# Editing a minibinder against a Paracoccus GFA family protein

The target is a GFA family protein from Paracoccus.

Target sequence: MTALNGQCLCGAVRFSAVPKAGASVCHCAMCRKWTGGINIAVDLAEAPVFKDDARLGVYRSSEWAERLFCSECGSSLLYRTVDGAHHVASAGCFEDPSQFPLESEIFIDEKPSSYDLAGEHPRMTGPEFMAMVAPEQEAE

Starting binder: GLSSSEEREAFFEKMLLNYMKNYAKRKGMSPEERKEYAKKVAELFAKKLKNFDKEEFLKKAEEVFQ

Predicted structure:
């Protein structure tokens, strides 16, 4: 993927980022409260490069992660681990999010029963996802 | 900070147990449902982690459900 320009609703926060692949939807309660709806996320190859960050808000949502938003308009923009290893953007920050096909849903056990997303792709419960990303133990 | 492999594993387990407690509460699980939920989670982790102690995990899960 090439570098793409992203921004918040009002344009006060602007950045350049390189998406890795398509989109994942996270249904967990924290993501739903943060976005007010469905969190459609795109993993980034590296930290985004901000063109304007004067209105960039940062919320430490856990011991491990921060959620970034526009302090002027409130747009939920980015998620990052504090160790710098993982960066994620809200797909709607980019001009054409249809370039990010839906590739997975995580925390499917927390999805509201009022809707379903169409498509053939993996759907993982919170524990299934956490087991997949758990720190590996050495085999000895 | 937590930088060692053992410290990261302990921190991850704490996060998992806390997640399970909050999830069970939000879903209004009965004690029987909580036991079954913990067993399903233990099975998932036993498949992934070679030295995963299911019996010890289930004891910890029961403690956090209290």
């Amino acid at each position: 993927m090439t570098a793409l320009n992203g921004q918040c609703l009002c344009g006060a926060v602007r950045f350049s980022a390189v998406p890795k692949a398509g989109a994942s939807v996270c249904h967990c309660a924290m993501c739903r409260k943060w976005t007010g709806g469905i969190n459609i996320a795109v993993d980034l190859a590296e930290a985004p490069v901000f063109k304007d960050d004067a209105r960039l808000g940062v919320y430490r949502s856990s011991e491990w992660a921060e959620r970034l938003f526009c302090s002027e308009c409130g747009s939920s923009l980015l998620y990052r681990t504090v160790d710098g290893a993982h960066h994620v953007a809200s797909a709607g920050c980019f001009e054409d999010p249809s370039q990010f096909p839906l590739e997975s849903e995580i925390f499917i056990d927390e999805k509201p029963s009022s809707y379903d997303l169409a498509g053939e792709h993996p759907r993982m419960t919170g524990p299934e996802f956490m087991a997949m990303v758990a720190p590996e133990q050495e085999a000895e | 900070g937590l930088s060692s492999s053992e410290e990261r594993e302990a921190f991850f387990e704490k996060m998992l147990l806390n997640y399970m407690k909050n999830y069970a509460k939000r879903k209004g699980m009965s004690p029987e449902e909580r036991k079954e939920y913990a067993k399903k989670v233990a099975e998932l982790f036993a498949k992934k982690l070679k030295n995963f102690d299911k019996e010890e995990f289930l004891k910890k899960a029961e403690e956090v459900f209290q």

Every structure and binding effect described here is a computational prediction, not a measurement.

## 1. L44W

L44, on the binder's helix 2, rests against target P127 and E128. With tryptophan there, the candidate is expected to be a much weaker binder than the starting design. No reliable bound arrangement emerges, perhaps because the large indole does not fit against this target helix.

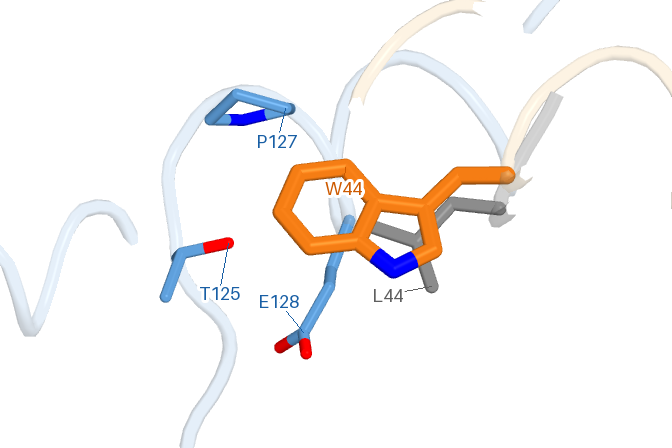
L44W near target P127 and E128, with the old side chain gray, the new one orange and target residues blue. Here and below, any dashes link polar atoms that lie close in one sampled model; only those that persist from model to model count as bonds in the text.

## 2. N51S

The binder's loop residue N51 only grazes target Q137 and E138. Serine leaves expected binding about the same, and the edit is not kept. S51 hydrogen-bonds to target Q137, but a bond at the rim probably gains little over one to water.

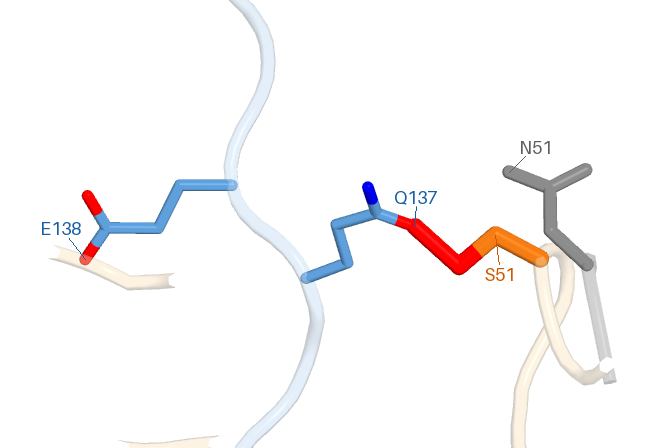
N51S beside target Q137 and E138.

## 3. R26Q, L44F, K48H, F52D

Binder R26, on helix 1, forms a salt bridge with target E110. L44 meets target P127 and E128, K48 meets A131, and the loop's F52 brushes Q137. A much weaker binder is expected, with no dependable placement on the target. Losing the salt bridge may contribute, though no edit is isolated.

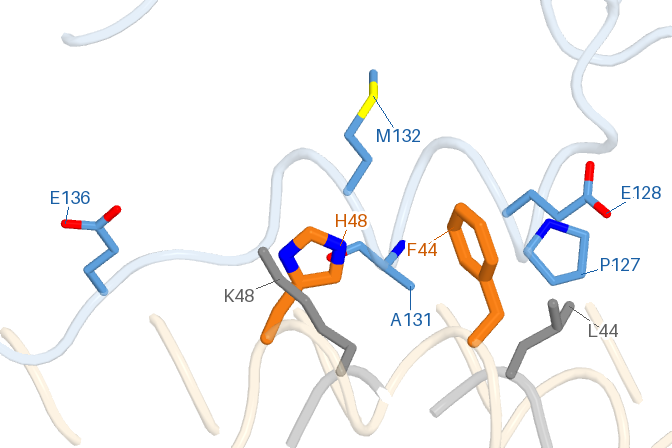
L44F and K48H near target P127, E128 and A131.

## 4. Y19E, R26E, K27R, F52Y

On helix 1, Y19 lies against target F107, E110, P127 and M130 and hydrogen-bonds to E110, which also pairs with binder R26. K27 and F52 skim target D109 and Q137, respectively. This candidate is expected to bind much more weakly, and its position is uncertain. Plausibly, it loses aromatic packing while bringing negative charge to an acidic patch.

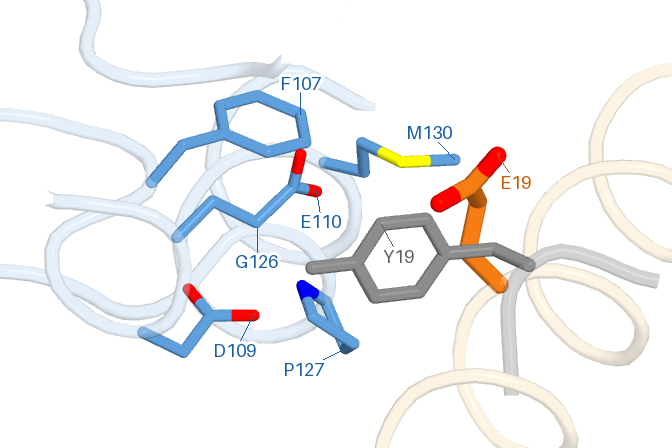
Y19E among target F107, E110, P127 and M130.

## 5. R26E, L44F, K48P, K50P

The edits replace R26, paired with target E110; L44 and K48, against target P127, E128 and A131; and the loop's K50, just reaching target A139. The expected result is a far weaker binder. No convincing complex forms, and both charge reversal and a helix-breaking proline at position 48 are possible causes.

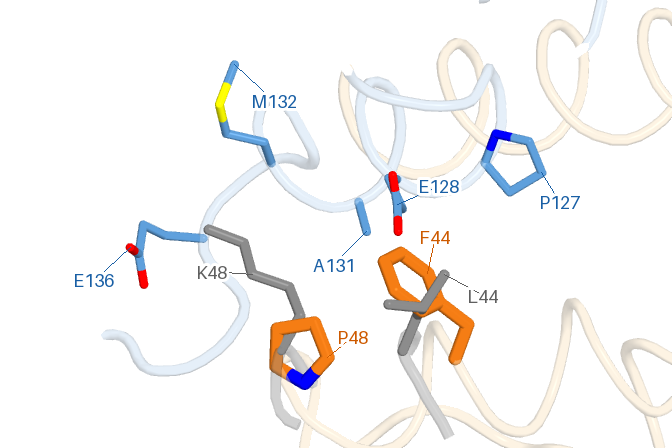
L44F and K48P near target P127, E128 and A131.

## 6. F12H, K27E, F45M, F52E

F12 on helix 1 covers target M130, A134 and P135, while F45 on helix 2 covers M130 and A131. Binder K27 and F52 are marginal contacts. The candidate is expected to be a weaker binder, so the starting design remains the running best.

H12 hydrogen-bonds to the target M130 backbone, M45 touches target A131 and A134, and neither glutamate holds a contact. Reduced nonpolar cover for M130 may outweigh the new bond.

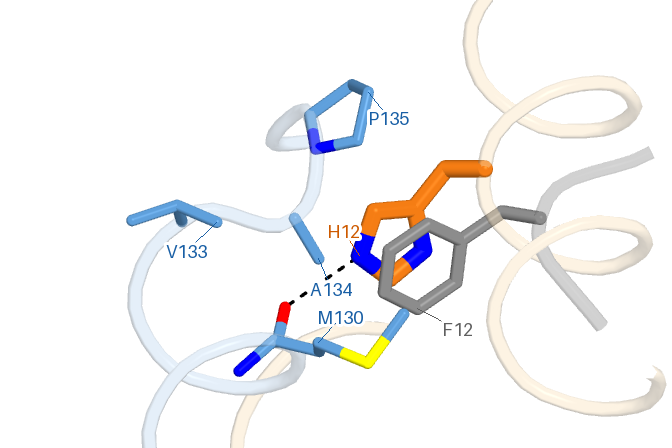
F12H beside target M130, A134 and P135.

## 7. Y19W

Binder Y19 sits among target F107, E110, P127 and M130, hydrogen-bonded to E110. Tryptophan is expected to make a stronger binder, and this candidate becomes the running best. W19 keeps those contacts and adds target G126. The larger ring probably fills the site better while its NH still donates a hydrogen bond.

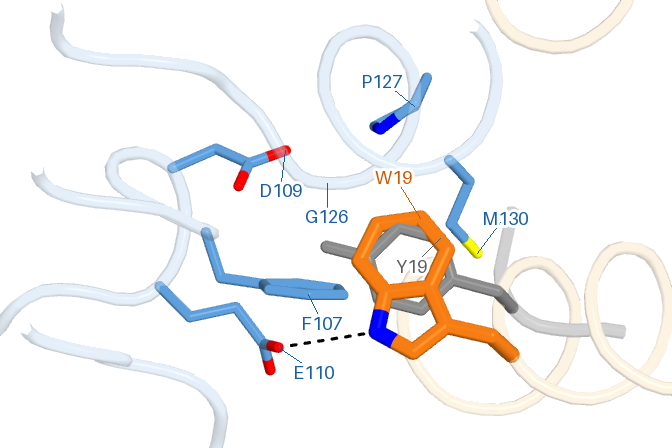
Y19W among target F107, E110, G126, P127 and M130.

## 8. F11Y, F12L, L16M, N18D

Along helix 1, F11 touches target E63, W64 and V82, and N18 also meets W64. F12 spans target M130 and V133 to P135, and L16 meets M130. Weaker binding is expected than for the running best.

Y11 retains only target W64, L12 only M130 and A134, and D18 disengages, although M16 adds P127. Thinner packing may explain the loss, and aspartate may be unwelcome near target E63.

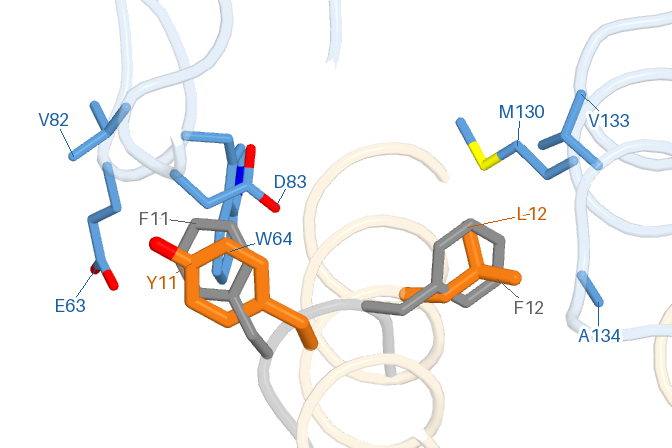
F12L and F11Y near target W64, M130 and A134.

## 9. F45W

Binder F45 lies over target M130 and A131. The candidate is expected to be a stronger binder, and F45W joins Y19W in the running best.

W45 also reaches target A134 and hydrogen-bonds to the P127 backbone, which phenylalanine cannot do. That likely helps, though other contacts shift too: binder R8 gains bonds to the target backbone at V133 and A134, while F12 leaves M130 and P135.

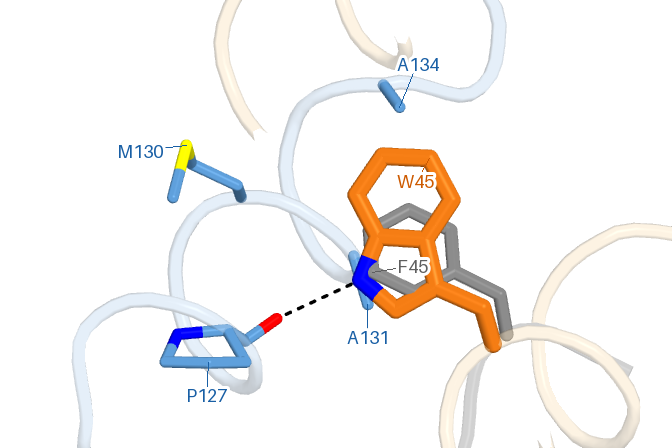
F45W against target P127, M130, A131 and A134.

## 10. R8Y, F11W, Y37L, V41R

On helix 1, R8 bonds to target V133 and A134, and F11 touches target W64. On helix 2, Y37 grazes target D109 and P127, and V41 rests on P127. Expected binding is much weaker, with no trustworthy bound structure. Lost hydrogen bonds or a long, charged side chain crowding P127 could be responsible.

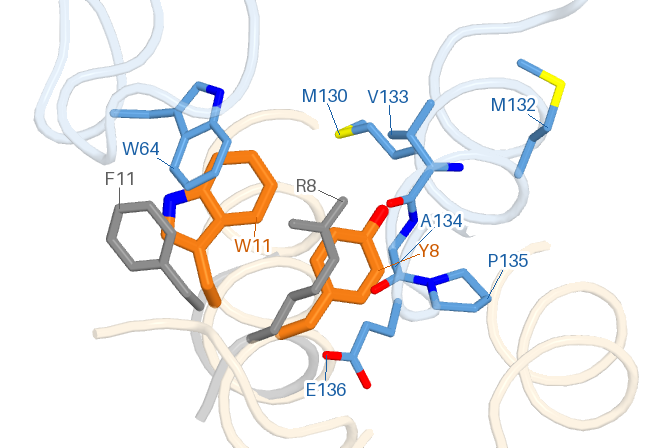
R8Y and F11W, overlaid on the earlier design's pose, near target W64, V133 and A134.

## 11. R8H

Binder R8 hydrogen-bonds to the backbone of target V133 and A134 and leans on E136. With this edit alone, a weaker binder is expected. H8 touches only target P135, suggesting that in this setting the shorter side chain cannot replace arginine's bonds.

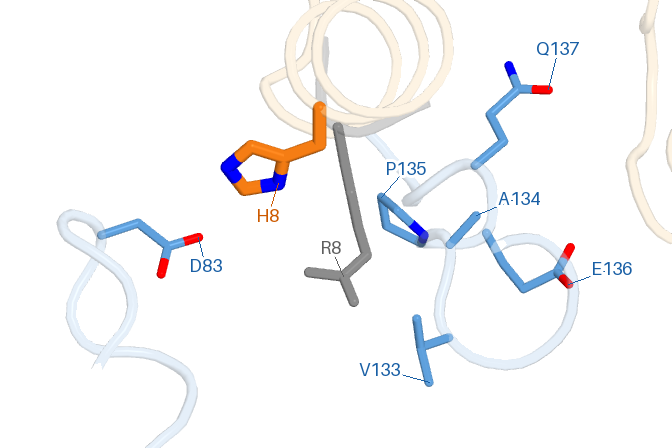
R8H near target V133, A134, P135 and E136.

## 12. Y23H

Y23 on helix 1 lies against target D109 and E110. Histidine is expected to give a weaker binder. H23 keeps both contacts and hydrogen-bonds to E110, and binder K27 bonds to the D109 backbone. However, binder R8 loses its hold on target V133, A134 and E136, so the local gain may carry a distant cost.

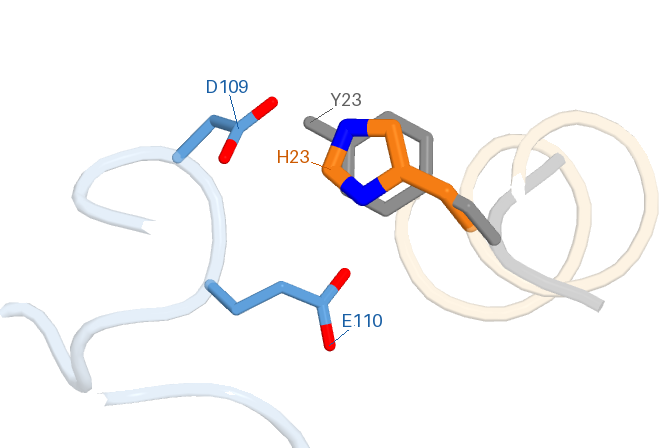
Y23H beside target D109 and E110.

## 13. F11M, W19Y, Y23F, L49N

Binder F11 meets target W64, W19 fills the site between F107 and M130, Y23 meets D109 and E110, and the loop's L49 touches A131 and P135. This candidate is expected to be a weaker binder.

M11 and F23 keep their partners, but Y19 bonds to target D109 instead of E110, N49 disengages, and binder R8 loses its bonds. Undoing Y19W probably contributes.

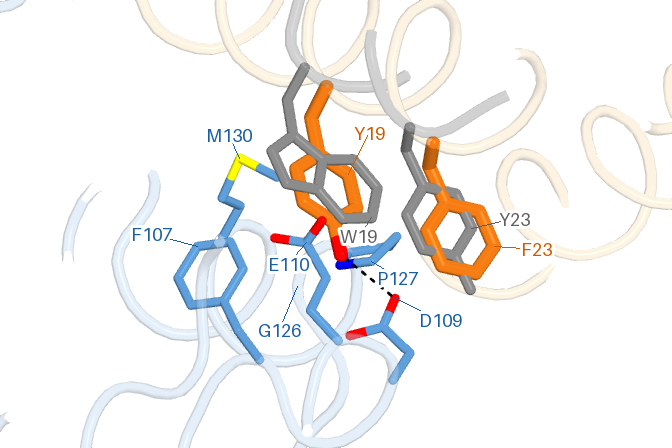
W19Y and Y23F near target F107, D109, E110 and M130.

## 14. L44A

Binder L44 still covers target P127 and E128. Trimming it to alanine is expected to produce a much weaker binder, and the complex cannot be modelled reliably. Taken with L44W, this suggests that the site needs a medium-sized nonpolar side chain.

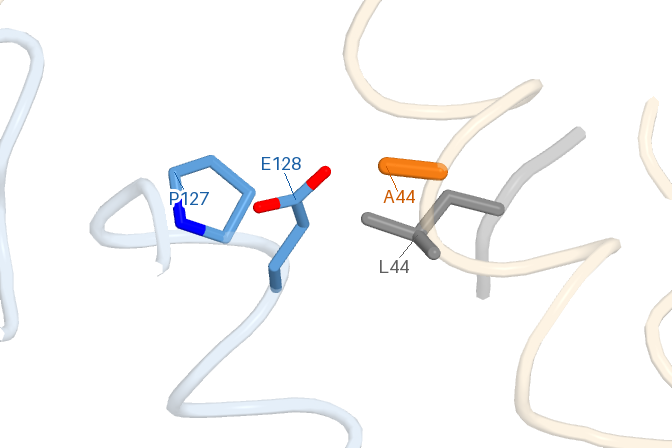
L44A beside target P127 and E128.

## 15. R8H, F11M, F12I, Y23H

Binder R8 bonds to target V133 and A134, F11 touches W64, F12 touches W64, V133 and A134, and Y23 meets D109 and E110. Together the edits are expected to make a stronger binder, and all four enter the running best.

I12 reaches target M130, V133 and A134, H8 bonds to the V133 backbone, and M11 stays on W64. H23 bonds to target E110 as W19 gives up that bond, and K27 bonds to the D109 backbone. R8H and Y23H were each unfavorable alone, so the combination may seat helix 1 differently, letting both ends engage. No single edit can take the credit.

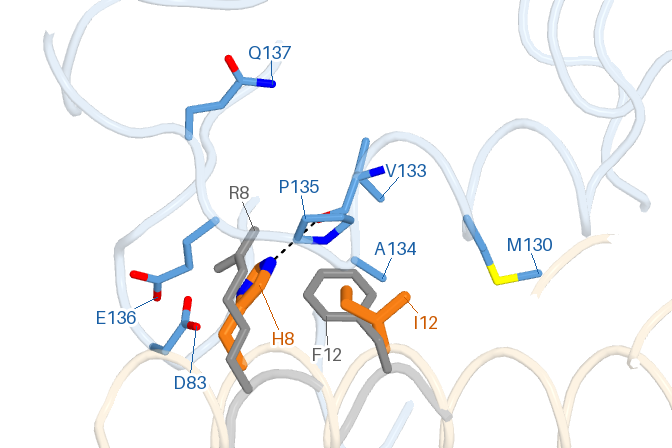
R8H and F12I near target M130, V133, A134 and E136.

## 16. I12D

Binder I12 nestles against target M130, V133 and A134. A much weaker binder is expected with aspartate. D12 touches only target P135, and binder H8 loses its contacts with V133, A134 and E136. Burying a carboxylate on this nonpolar patch is probably too costly.

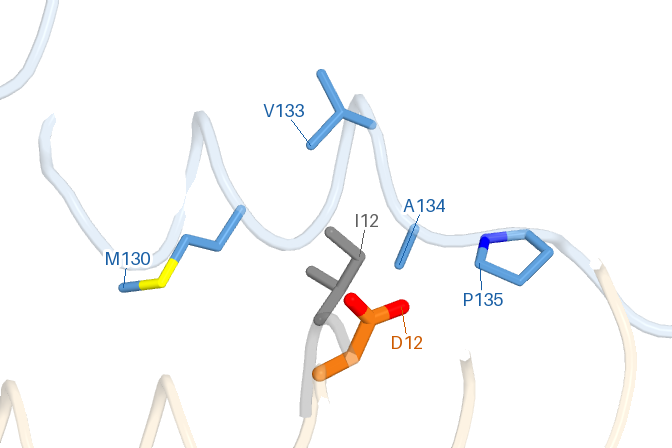
I12D near target M130, V133, A134 and P135.

## 17. S5A, E9R, L44F, W45L

On helix 1, S5 skims target E136 and E9 touches A134. L44 covers target P127 and E128, while W45 bonds to P127 and covers M130, A131 and A134. The candidate is expected to bind more weakly.

Binder A5, R9 and H8 now meet target P135, F44 shifts to E128 and A131, and L45 keeps only A131. Losing the indole's packing and hydrogen bond is a likely contributor.

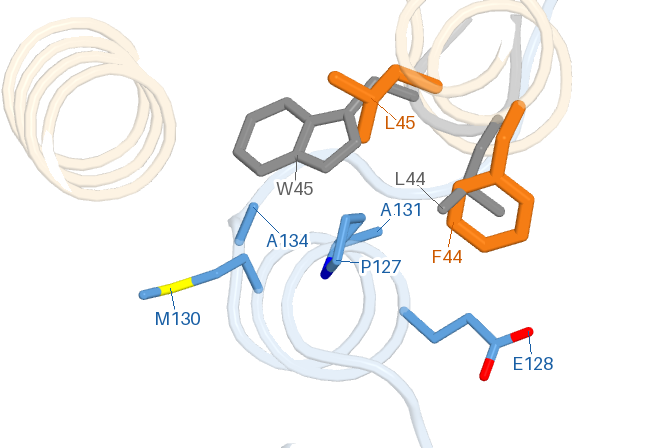
W45L and L44F near target P127, E128, M130 and A131.

## 18. L49V

The binder's loop residue L49 touches target A131. With valine, the candidate is expected to be about as strong a binder, and the running best is unchanged. V49 makes the same contact, so a smaller nonpolar side chain seems sufficient.

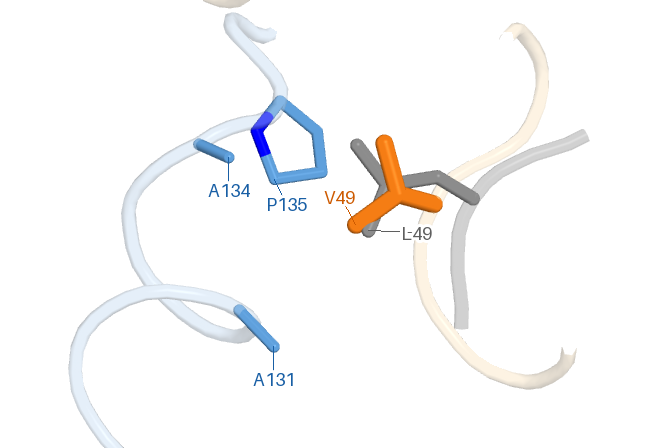
L49V near target A131, A134 and P135.

## What this target wants from a binder

The best design is candidate 15, carrying R8H, F11M, F12I, Y19W, Y23H and F45W. It is expected to be a much stronger binder than the starting design, and its interface is predicted with confidence.

Final binder: GLSSSEEHEAMIEKMLLNWMKNHAKRKGMSPEERKEYAKKVAELWAKKLKNFDKEEFLKKAEEVFQ

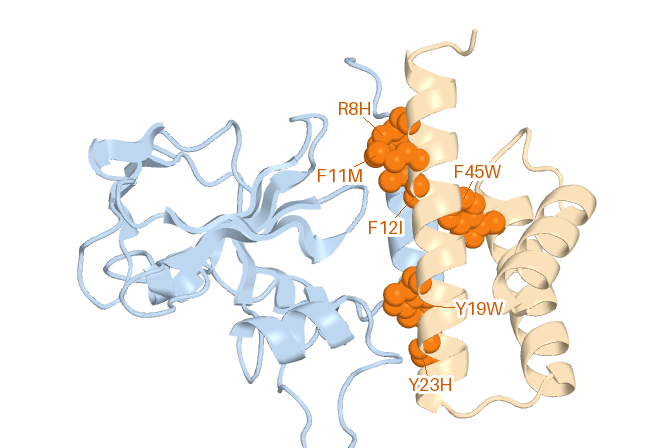
The final complex, with the target pale blue, the binder pale orange and side chains that differ from the start as orange spheres.

The predictions favor nonpolar cover over the target helix from G126 to A134. Tryptophans at binder positions 19 and 45 have the clearest support, since each helps as a single edit. Around them, the favored design places leucine at 44 against target P127 and E128, and a hydrophobic residue at 12 against target M130, V133 and A134.

Polar contacts flank this core. Binder H23, R26 and K27 engage target D109 and E110, while H8 bonds to the target V133 backbone. Binder M11, M15 and N18 rest on target W64, and K14 pairs with target E63. The histidines are favored only in the combination that includes M11 and I12, and conservative edits at binder loop positions 49 and 51 change little.

The predictions argue against aspartate at binder position 12 and against alanine or tryptophan at 44. With less certainty, because those edits come in groups, they also disfavor acidic residues facing target D109 and E110, losing the R26 salt bridge, and proline in the binder's helix 2.